Researcher: The target is a DUF1090 domain-containing protein from Providencia.

Its sequence is: MKKVISVLMCSGLLTLTSHAFATTDSCEDQKKDIEAKLAIATQYSNTSEQVRLQKALDNVNTYCTESRQLNRAEQNLKKKERKVKQKELNLEDAKDELAEAKLDGRQDRVSKKERKVKEKTLDLEEAQDELKQAQEDYKKLNN

The starting nanobody, numbered sequentially along its chain, is: EVQLVESGGGVVQPGGSLRLSCVASRIDSIISLMAWYRQTPGNQRDWLATIGRFGDTEYADSVKGRFTVSRDNAKNTVYLQMNSLRPEDTALYYCRDRVFGYWGQGTLVTVSS

Co-folded model of the target and the binder:
Amino acid sequence: MKKVISVLMCSGLLTLTSHAFATTDSCEDQKKDIEAKLAIATQYSNTSEQVRLQKALDNVNTYCTESRQLNRAEQNLKKKERKVKQKELNLEDAKDELAEAKLDGRQDRVSKKERKVKEKTLDLEEAQDELKQAQEDYKKLNN
Amino acid sequence: EVQLVESGGGVVQPGGSLRLSCVASRIDSIISLMAWYRQTPGNQRDWLATIGRFGDTEYADSVKGRFTVSRDNAKNTVYLQMNSLRPEDTALYYCRDRVFGYWGQGTLVTVSS
């Protein structure tokens, strides 16, 4: 029973750590999430998880500001905008290579360049989805 | 469903200036990465300028120094200030949302004496 509890709480901690460091969530939402997880750790007497979560809560209380979270969301949105621009350039380059291969007339090169265009199209679509998420995250903080 | 509406096109003499506007409406979200294009008959749309949510800009070499893109996020509006206009700038001008590929209907700019 004790070994099983420790394994489950380690998995929960790893999830929290990844989200807490990368998050653009509001300070209030971060506190609510940590407090809910702390209540669960307290209910199951998981002392190591309680210590880790209390440190995370203290860090949010000390350093998290709405201004910082808005700035993080802004920086993330700028990053995703740059990624879309780069993926569009990569796709345009792949299309130019395909056009050149068609003029050259070598079927093996045409097929290779068609696959590259498809790959770059998917990369752009992924970057556009990420930018859409960043737009929504920024909107939530700048309501 | 986002709708983009361009305005501000018209007839102007060479060397003149125009300011185009692109208003985004019917938005459940924000607009972020936006661009201006232009098209002459029988040709593909040419990219002119891009502007990010926070004002970072990029220009095609053909318009750099003459055109300035800007935005007013409170009005969901992007602008294209066009100075030192030339007959070669005569085209239908479009704005585009680069996330969803939405296009406006276009606004016509004619540069002639």

Modeller: Every structure and outcome here is a computed prediction, and none is a measurement.

Researcher: What does Ser32→Gly do in the binder's CDR1 loop?

Modeller: The mutant is predicted to bind more weakly. Ser32 hydrogen-bonds to and rests against target Gln135, whereas glycine only grazes target Glu81. Binder Ile30 also loses its packing with target Gln135 and Lys139, as does binder Arg53 with target Leu77. New contacts, from binder Asp28 to target Lys139 and from binder Tyr37 and Trp47 to target Glu88, apparently fail to compensate. The starting design remains the parent sequence, which changes only when a mutant improves on it.

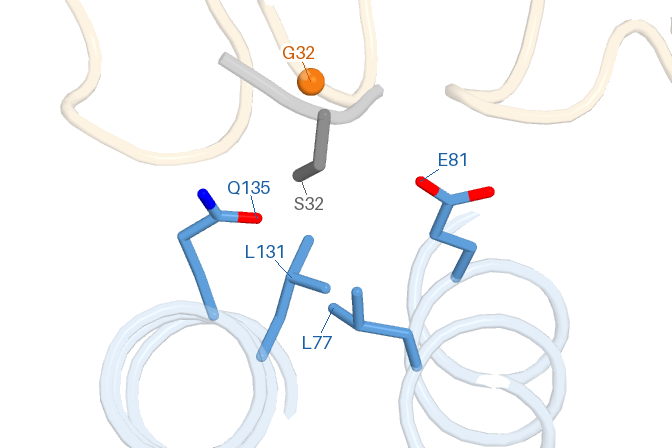
Ser32→Gly, with the old side chain gray, the new residue orange, and target residues including Glu81 and Gln135 blue. These views use one predicted model apiece and draw its polar contacts as dashes; a bond that most other predictions lack is treated as absent in the text.

Researcher: And Ser29→Gly, in the same loop?

Modeller: Predicted binding is essentially unchanged. Ser29 only brushes target Gln135, Glu136 and Lys139, and glycine still skims Lys139, so there seems little to lose. Serine stays.

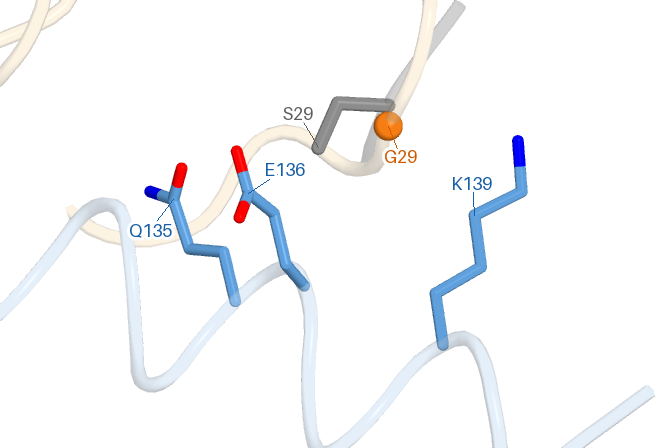
Ser29→Gly beside target Gln135, Glu136 and Lys139.

Researcher: What about Val99→Tyr in CDR3?

Modeller: Predicted binding is far weaker. Val99 makes a hydrophobic contact with target Leu131, and with tyrosine the binder cannot be placed reliably. A spot suited to compact valine may not accommodate a large ring with a polar tip.

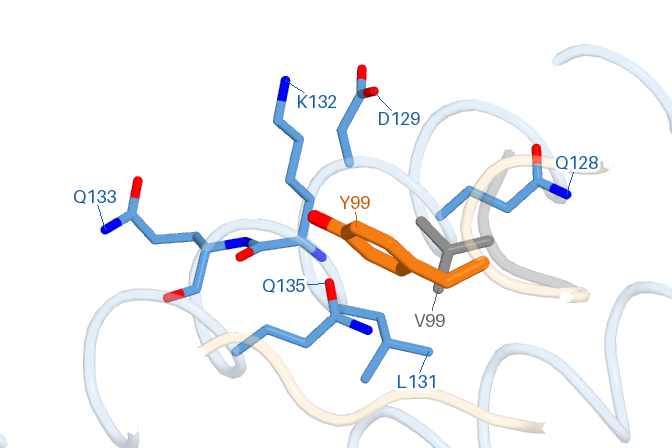
Val99→Tyr overlaid on the parent pose, near target Gln128, Leu131 and Lys132.

Researcher: Suppose Ser29→Pro and Val99→Ala come with Phe54→Tyr in CDR2.

Modeller: The modelled interface deteriorates sharply, leaving no dependable pose. In the parent sequence, Phe54 lies against target Glu74, Leu77, Lys78 and Tyr138. An added hydroxyl might fit poorly there, alanine offers target Leu131 less surface, and proline restricts the CDR1 backbone. Any of these could be responsible.

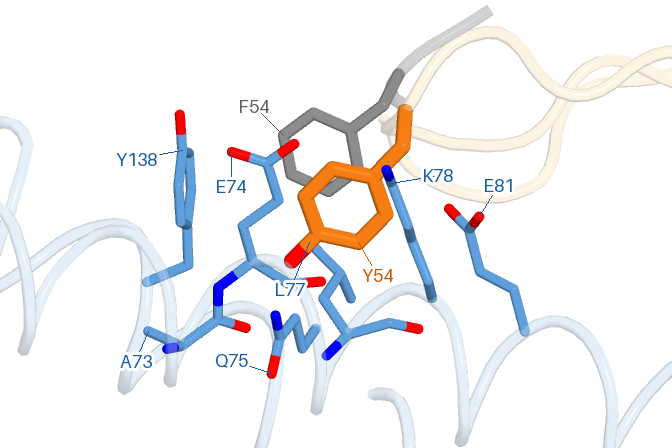
Phe54→Tyr overlaid on the parent pose, among target Glu74, Leu77, Lys78 and Tyr138.

Researcher: How do Ser32→Asn and Leu33→Glu in CDR1 fare with Arg96→Ser in CDR3?

Modeller: This mutant is predicted to bind far more weakly, and its placement is uncertain. Leu33 sits against target Glu81, Val84 and Lys85, so glutamate could put a negative charge beside an acid and a hydrophobic side chain. Ser32's hydrogen bond to target Gln135 and Arg96's faint contact with target Glu88 are also at stake, so the cause is not isolated.

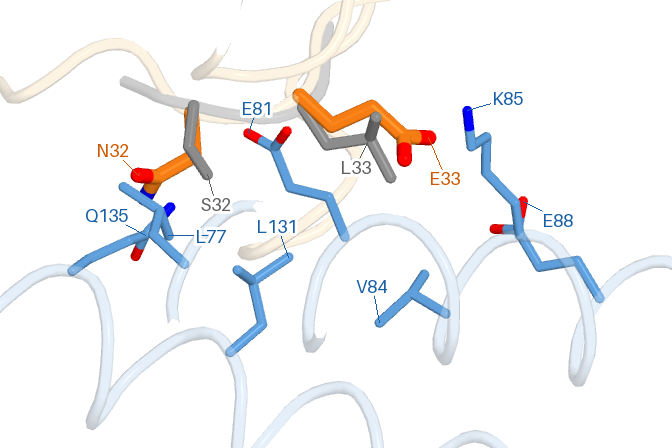
Leu33→Glu and Ser32→Asn overlaid on the parent pose, near target Glu81, Val84 and Gln135.

Researcher: What of Ser29→Asp, Ser32→Glu and Arg96→Ile?

Modeller: Predicted binding is much weaker, with no trustworthy pose. Acids replace serines near target Gln135 and Glu136, while a positive charge disappears near target Glu88. Poorer charge matching is plausible, though no single substitution can be blamed.

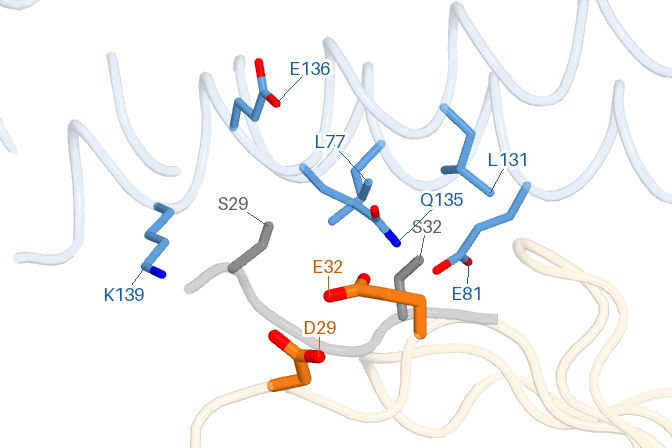
Ser32→Glu and Ser29→Asp with target Glu81, Gln135, Glu136 and Lys139.

Researcher: And Ile31→Asn and Leu33→Asn in CDR1, with Glu58→Met in CDR2?

Modeller: The modelled interface deteriorates greatly, and the binder finds no convincing position. Ile31 only grazes target Gln135, as Glu58 does target Lys85. Leu33 has the most packing to lose, making its polar replacement a suspect, but the effects are entangled.

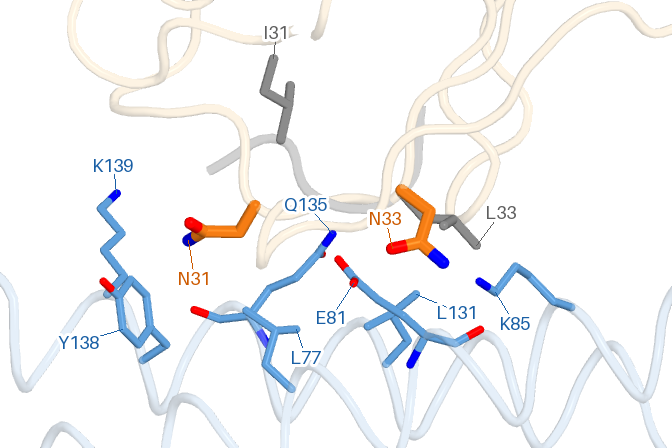
Leu33→Asn and Ile31→Asn overlaid on the parent pose, near target Glu81, Lys85 and Gln135.

Researcher: What happens with Glu58→Asp, plus Arg98→Ala and Phe100→Tyr in CDR3?

Modeller: The mutant is predicted to bind more tightly and becomes the parent sequence. The shorter Asp58 forms a salt bridge with target Lys85, which glutamate scarcely met. Ala98 gives up arginine's salt bridge to target Glu88 but keeps the backbone hydrogen bond to target Gln128. Tyr100 leans on target Lys132, as phenylalanine did. The new ion pair may help, but the credit belongs to the combination.

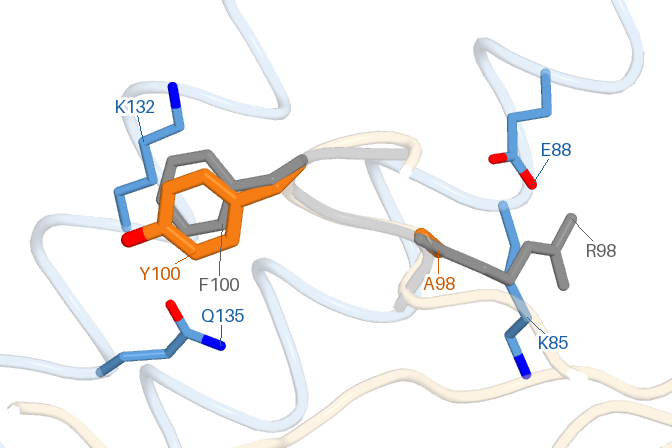
Arg98→Ala and Phe100→Tyr with target Lys85, Glu88, Lys132 and Gln135.

Researcher: What does Ser32→Gly do on this background?

Modeller: The modelled interface improves, and glycine joins the parent sequence. The hydrogen bond to target Gln135 again disappears, leaving a glancing contact, while the binder's framework Trp47 gains packing against target Lys85. Removing the side chain may let the binder settle differently. The same substitution was unfavorable earlier, so its effect evidently depends on the rest of the sequence.

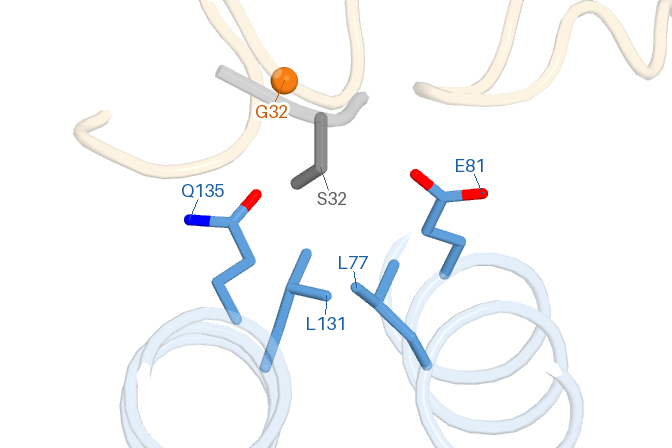
Ser32→Gly with target Leu77, Glu81, Leu131 and Gln135.

Researcher: How about Thr50→Arg in CDR2, with Val99→Ile and Tyr100→Thr?

Modeller: Predicted binding is far weaker, and no reliable pose emerges. Val99 now nestles against target Leu131, Lys132 and Gln135, where even isoleucine might crowd. Threonine removes the ring lying on Lys132. Thr50 just reaches target Lys85, which could repel arginine. These explanations cannot be separated.

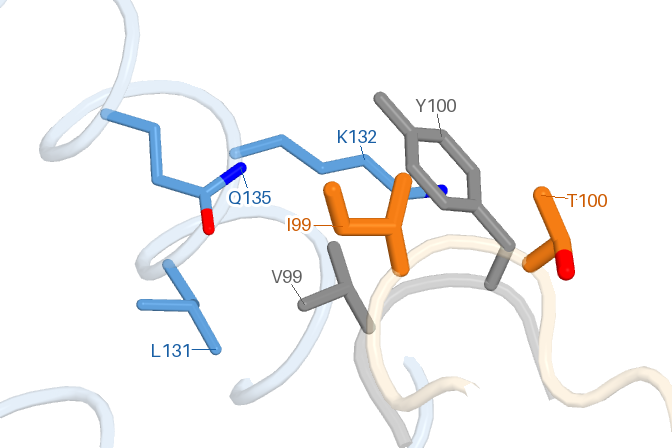
Val99→Ile and Tyr100→Thr overlaid on the parent pose, near target Leu131, Lys132 and Gln135.

Researcher: And Leu33→Asn alone?

Modeller: It is predicted to bind much more weakly, with no settled placement. In the parent sequence, Leu33 contacts target Glu81, Val84 and Leu131. Asparagine is similar in size but polar, which suggests this patch needs a hydrophobic partner. That also fits the earlier combinations carrying glutamate or asparagine here.

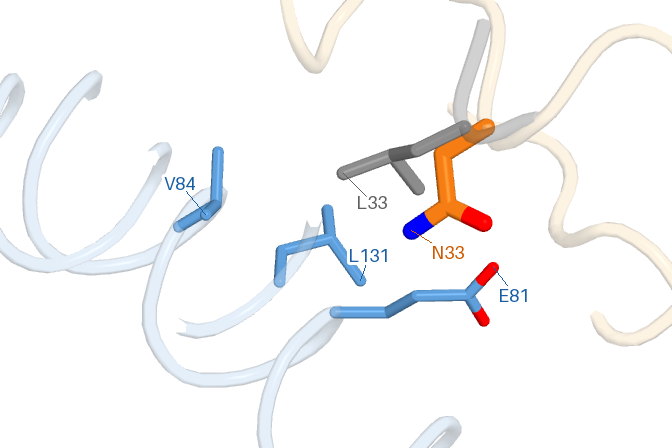
Leu33→Asn overlaid on the parent pose, near target Glu81, Val84 and Leu131.

Researcher: What comes of Ala98→Gln?

Modeller: Predicted binding is weaker. Glutamine gains a hydrogen bond to target Glu88 but loses the backbone hydrogen bond to target Gln128, which both alanine and arginine make. That backbone contact may matter more than reaching Glu88 from this position.

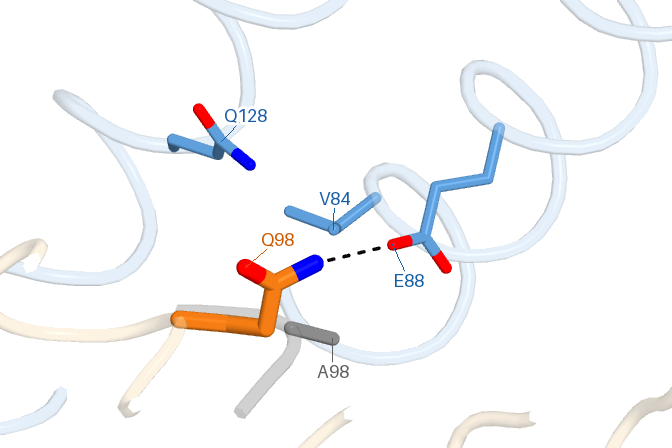
Ala98→Gln with target Val84, Glu88 and Gln128.

Researcher: Take Gly52→Tyr and Phe54→Leu in CDR2, together with Ala98→Lys.

Modeller: The modelled interface deteriorates severely, and the binder sits differently. Gly52 hardly met target Glu81, whereas Tyr52 presses on target Lys78. Leu54 keeps only target Glu74 of the ring's partners, through packing and a backbone hydrogen bond. Lys98 pairs with target Glu81 but approaches the like-charged target Lys85, and its backbone bond moves from target Gln128 to Gln135. New contacts need not add up to a better interface.

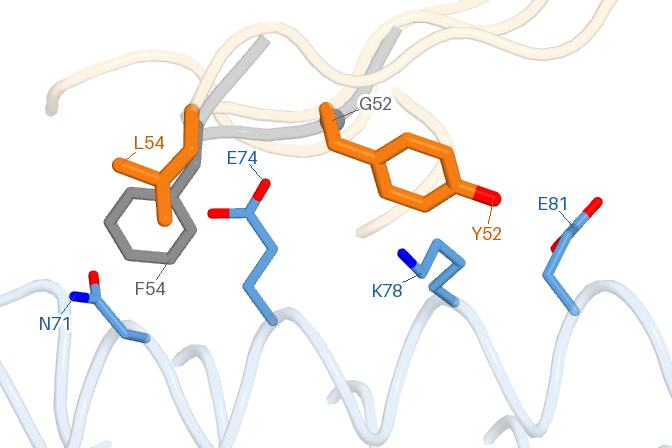
Phe54→Leu and Gly52→Tyr near target Glu74, Lys78 and Glu81, with the parent overlaid on the mutant's pose.

Researcher: What about Phe54→Ser by itself?

Modeller: The mutant is predicted to bind more weakly. Serine keeps no consistent contact where the ring covered target Glu74, Leu77, Lys78 and Tyr138, and the pose changes. The broad nonpolar ring probably helps fix the binder's orientation.

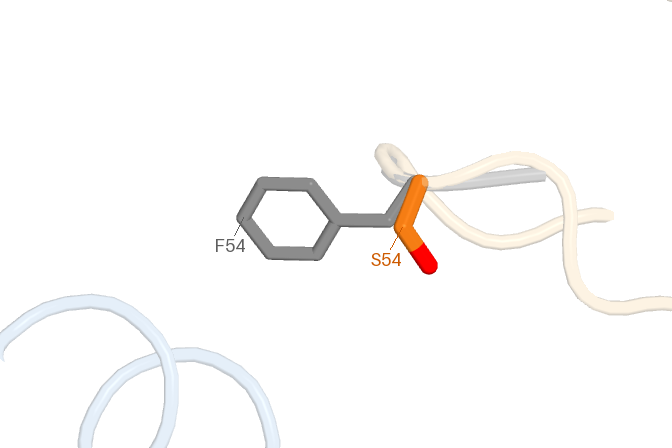
Phe54→Ser, with the parent overlaid on the mutant's pose.

Researcher: And Asp56→Arg, also in CDR2?

Modeller: Predicted binding is far weaker, in an altered pose. Asp56 only skims target Lys78, and arginine only skims target Gln75, so direct contacts do not explain the drop. Reversing the charge near a target lysine may contribute.

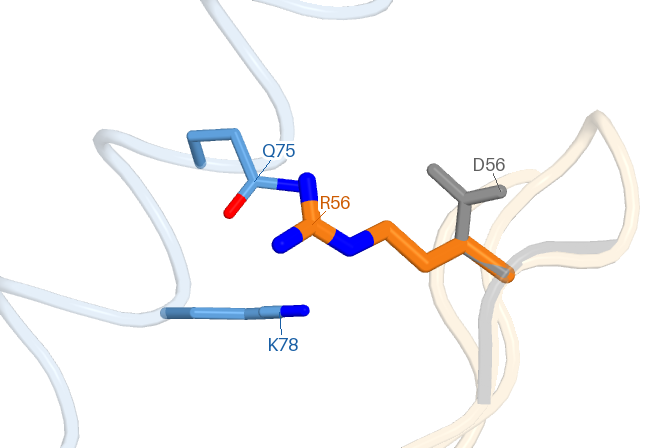
Asp56→Arg near target Gln75 and Lys78, with the parent overlaid on the mutant's pose.

Researcher: What do Gly52→Asn, Phe54→Lys and Arg96→Phe do together?

Modeller: The modelled interface deteriorates greatly, with no credible pose. Arg96 in the parent sequence packs against target Glu88 and forms a salt bridge that phenylalanine cannot make. Lys54 would replace the ring with a positive charge near target Lys78, and Asn52 adds bulk near target Glu81. Their individual shares are unknown.

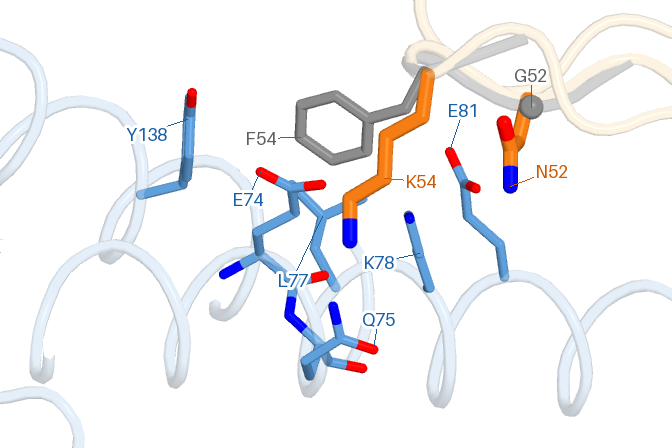
Phe54→Lys and Gly52→Asn overlaid on the parent pose, near target Leu77, Lys78, Glu81 and Tyr138.

Researcher: How does Arg53→Lys in CDR2 compare?

Modeller: Predicted binding is about the same, so arginine stays. Lysine preserves the packing against target Leu77 and the backbone hydrogen bond to target Glu81. It adds contact with target Tyr138, and binder Thr50 settles against target Lys85, without clear benefit. Either long, basic side chain seems to serve.

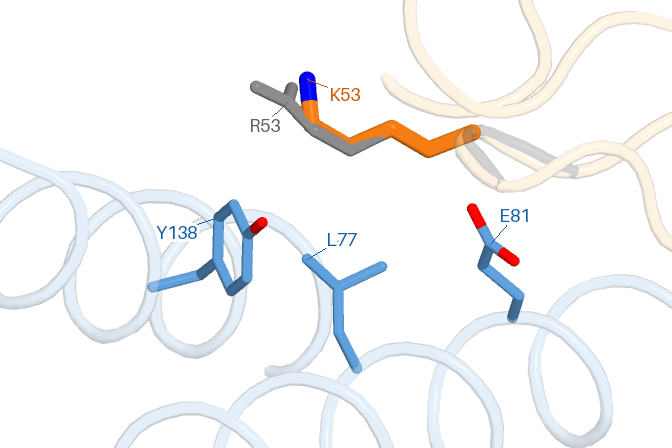
Arg53→Lys with target Leu77, Glu81 and Tyr138.

Researcher: And Gly32→Arg, Thr50→Arg and Tyr100→Lys?

Modeller: This mutant is predicted to bind far more weakly and cannot be positioned with confidence. Arginine adds bulk where Gly32 grazes target Gln135, while Arg50 and Lys100 would bring positive charges near target Lys85 and Lys132, respectively. Crowding, repulsion or loss of the tyrosine ring could each contribute.

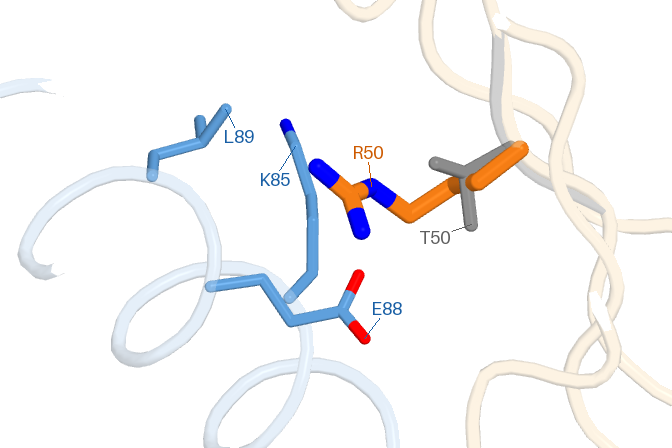
Thr50→Arg overlaid on the parent pose, near target Lys85, Glu88 and Leu89.

Researcher: Which design is best overall?

Modeller: The one carrying Ser32→Gly, Glu58→Asp, Arg98→Ala and Phe100→Tyr. Its predicted binding is far stronger than the starting design's, with moderate confidence in the interface.

Its sequence is: EVQLVESGGGVVQPGGSLRLSCVASRIDSIIGLMAWYRQTPGNQRDWLATIGRFGDTDYADSVKGRFTVSRDNAKNTVYLQMNSLRPEDTALYYCRDAVYGYWGQGTLVTVSS

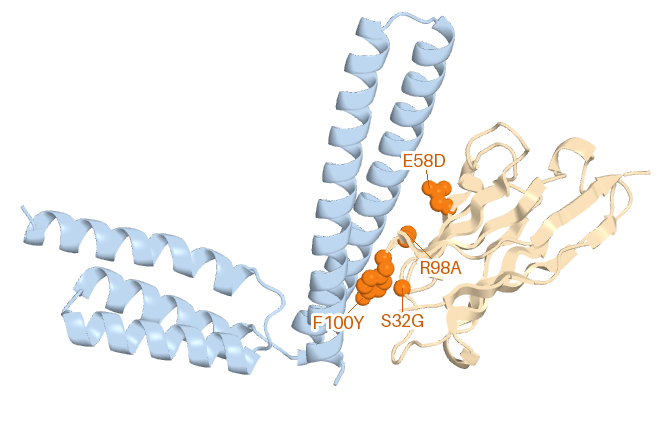
The final complex, with the target pale blue, the binder pale orange, and side chains that differ from the start as orange spheres.

Researcher: What does this target want from a binder?

Modeller: The predictions favor nonpolar side chains on the hydrophobic patches of its highly charged helices: Leu33 against target Val84 and Leu131, Phe54 against target Leu77 and Tyr138, and compact Val99 against target Leu131. An aromatic ring at binder position 100 covers target Lys132, and arginine or lysine suits position 53.

Around these, they favor complementary charges, with Asp58 facing target Lys85 and Arg96 facing target Glu88, along with Ala98's backbone bond to target Gln128. Glycine at binder position 32 is favored once positions 58, 98 and 100 have changed. The binder's framework takes part too: Tyr37 hydrogen-bonds to target Glu88, Gln44 to target Lys95 and Asp96, and Trp47 lies against target Lys85 and Leu89.

In the binder, the predictions argue against polar residues at 33, serine at 54, arginine at 56, glutamine at 98 and tyrosine at 99. New positive charges near the target's lysines also look unfavorable, though most of that evidence comes from combined substitutions.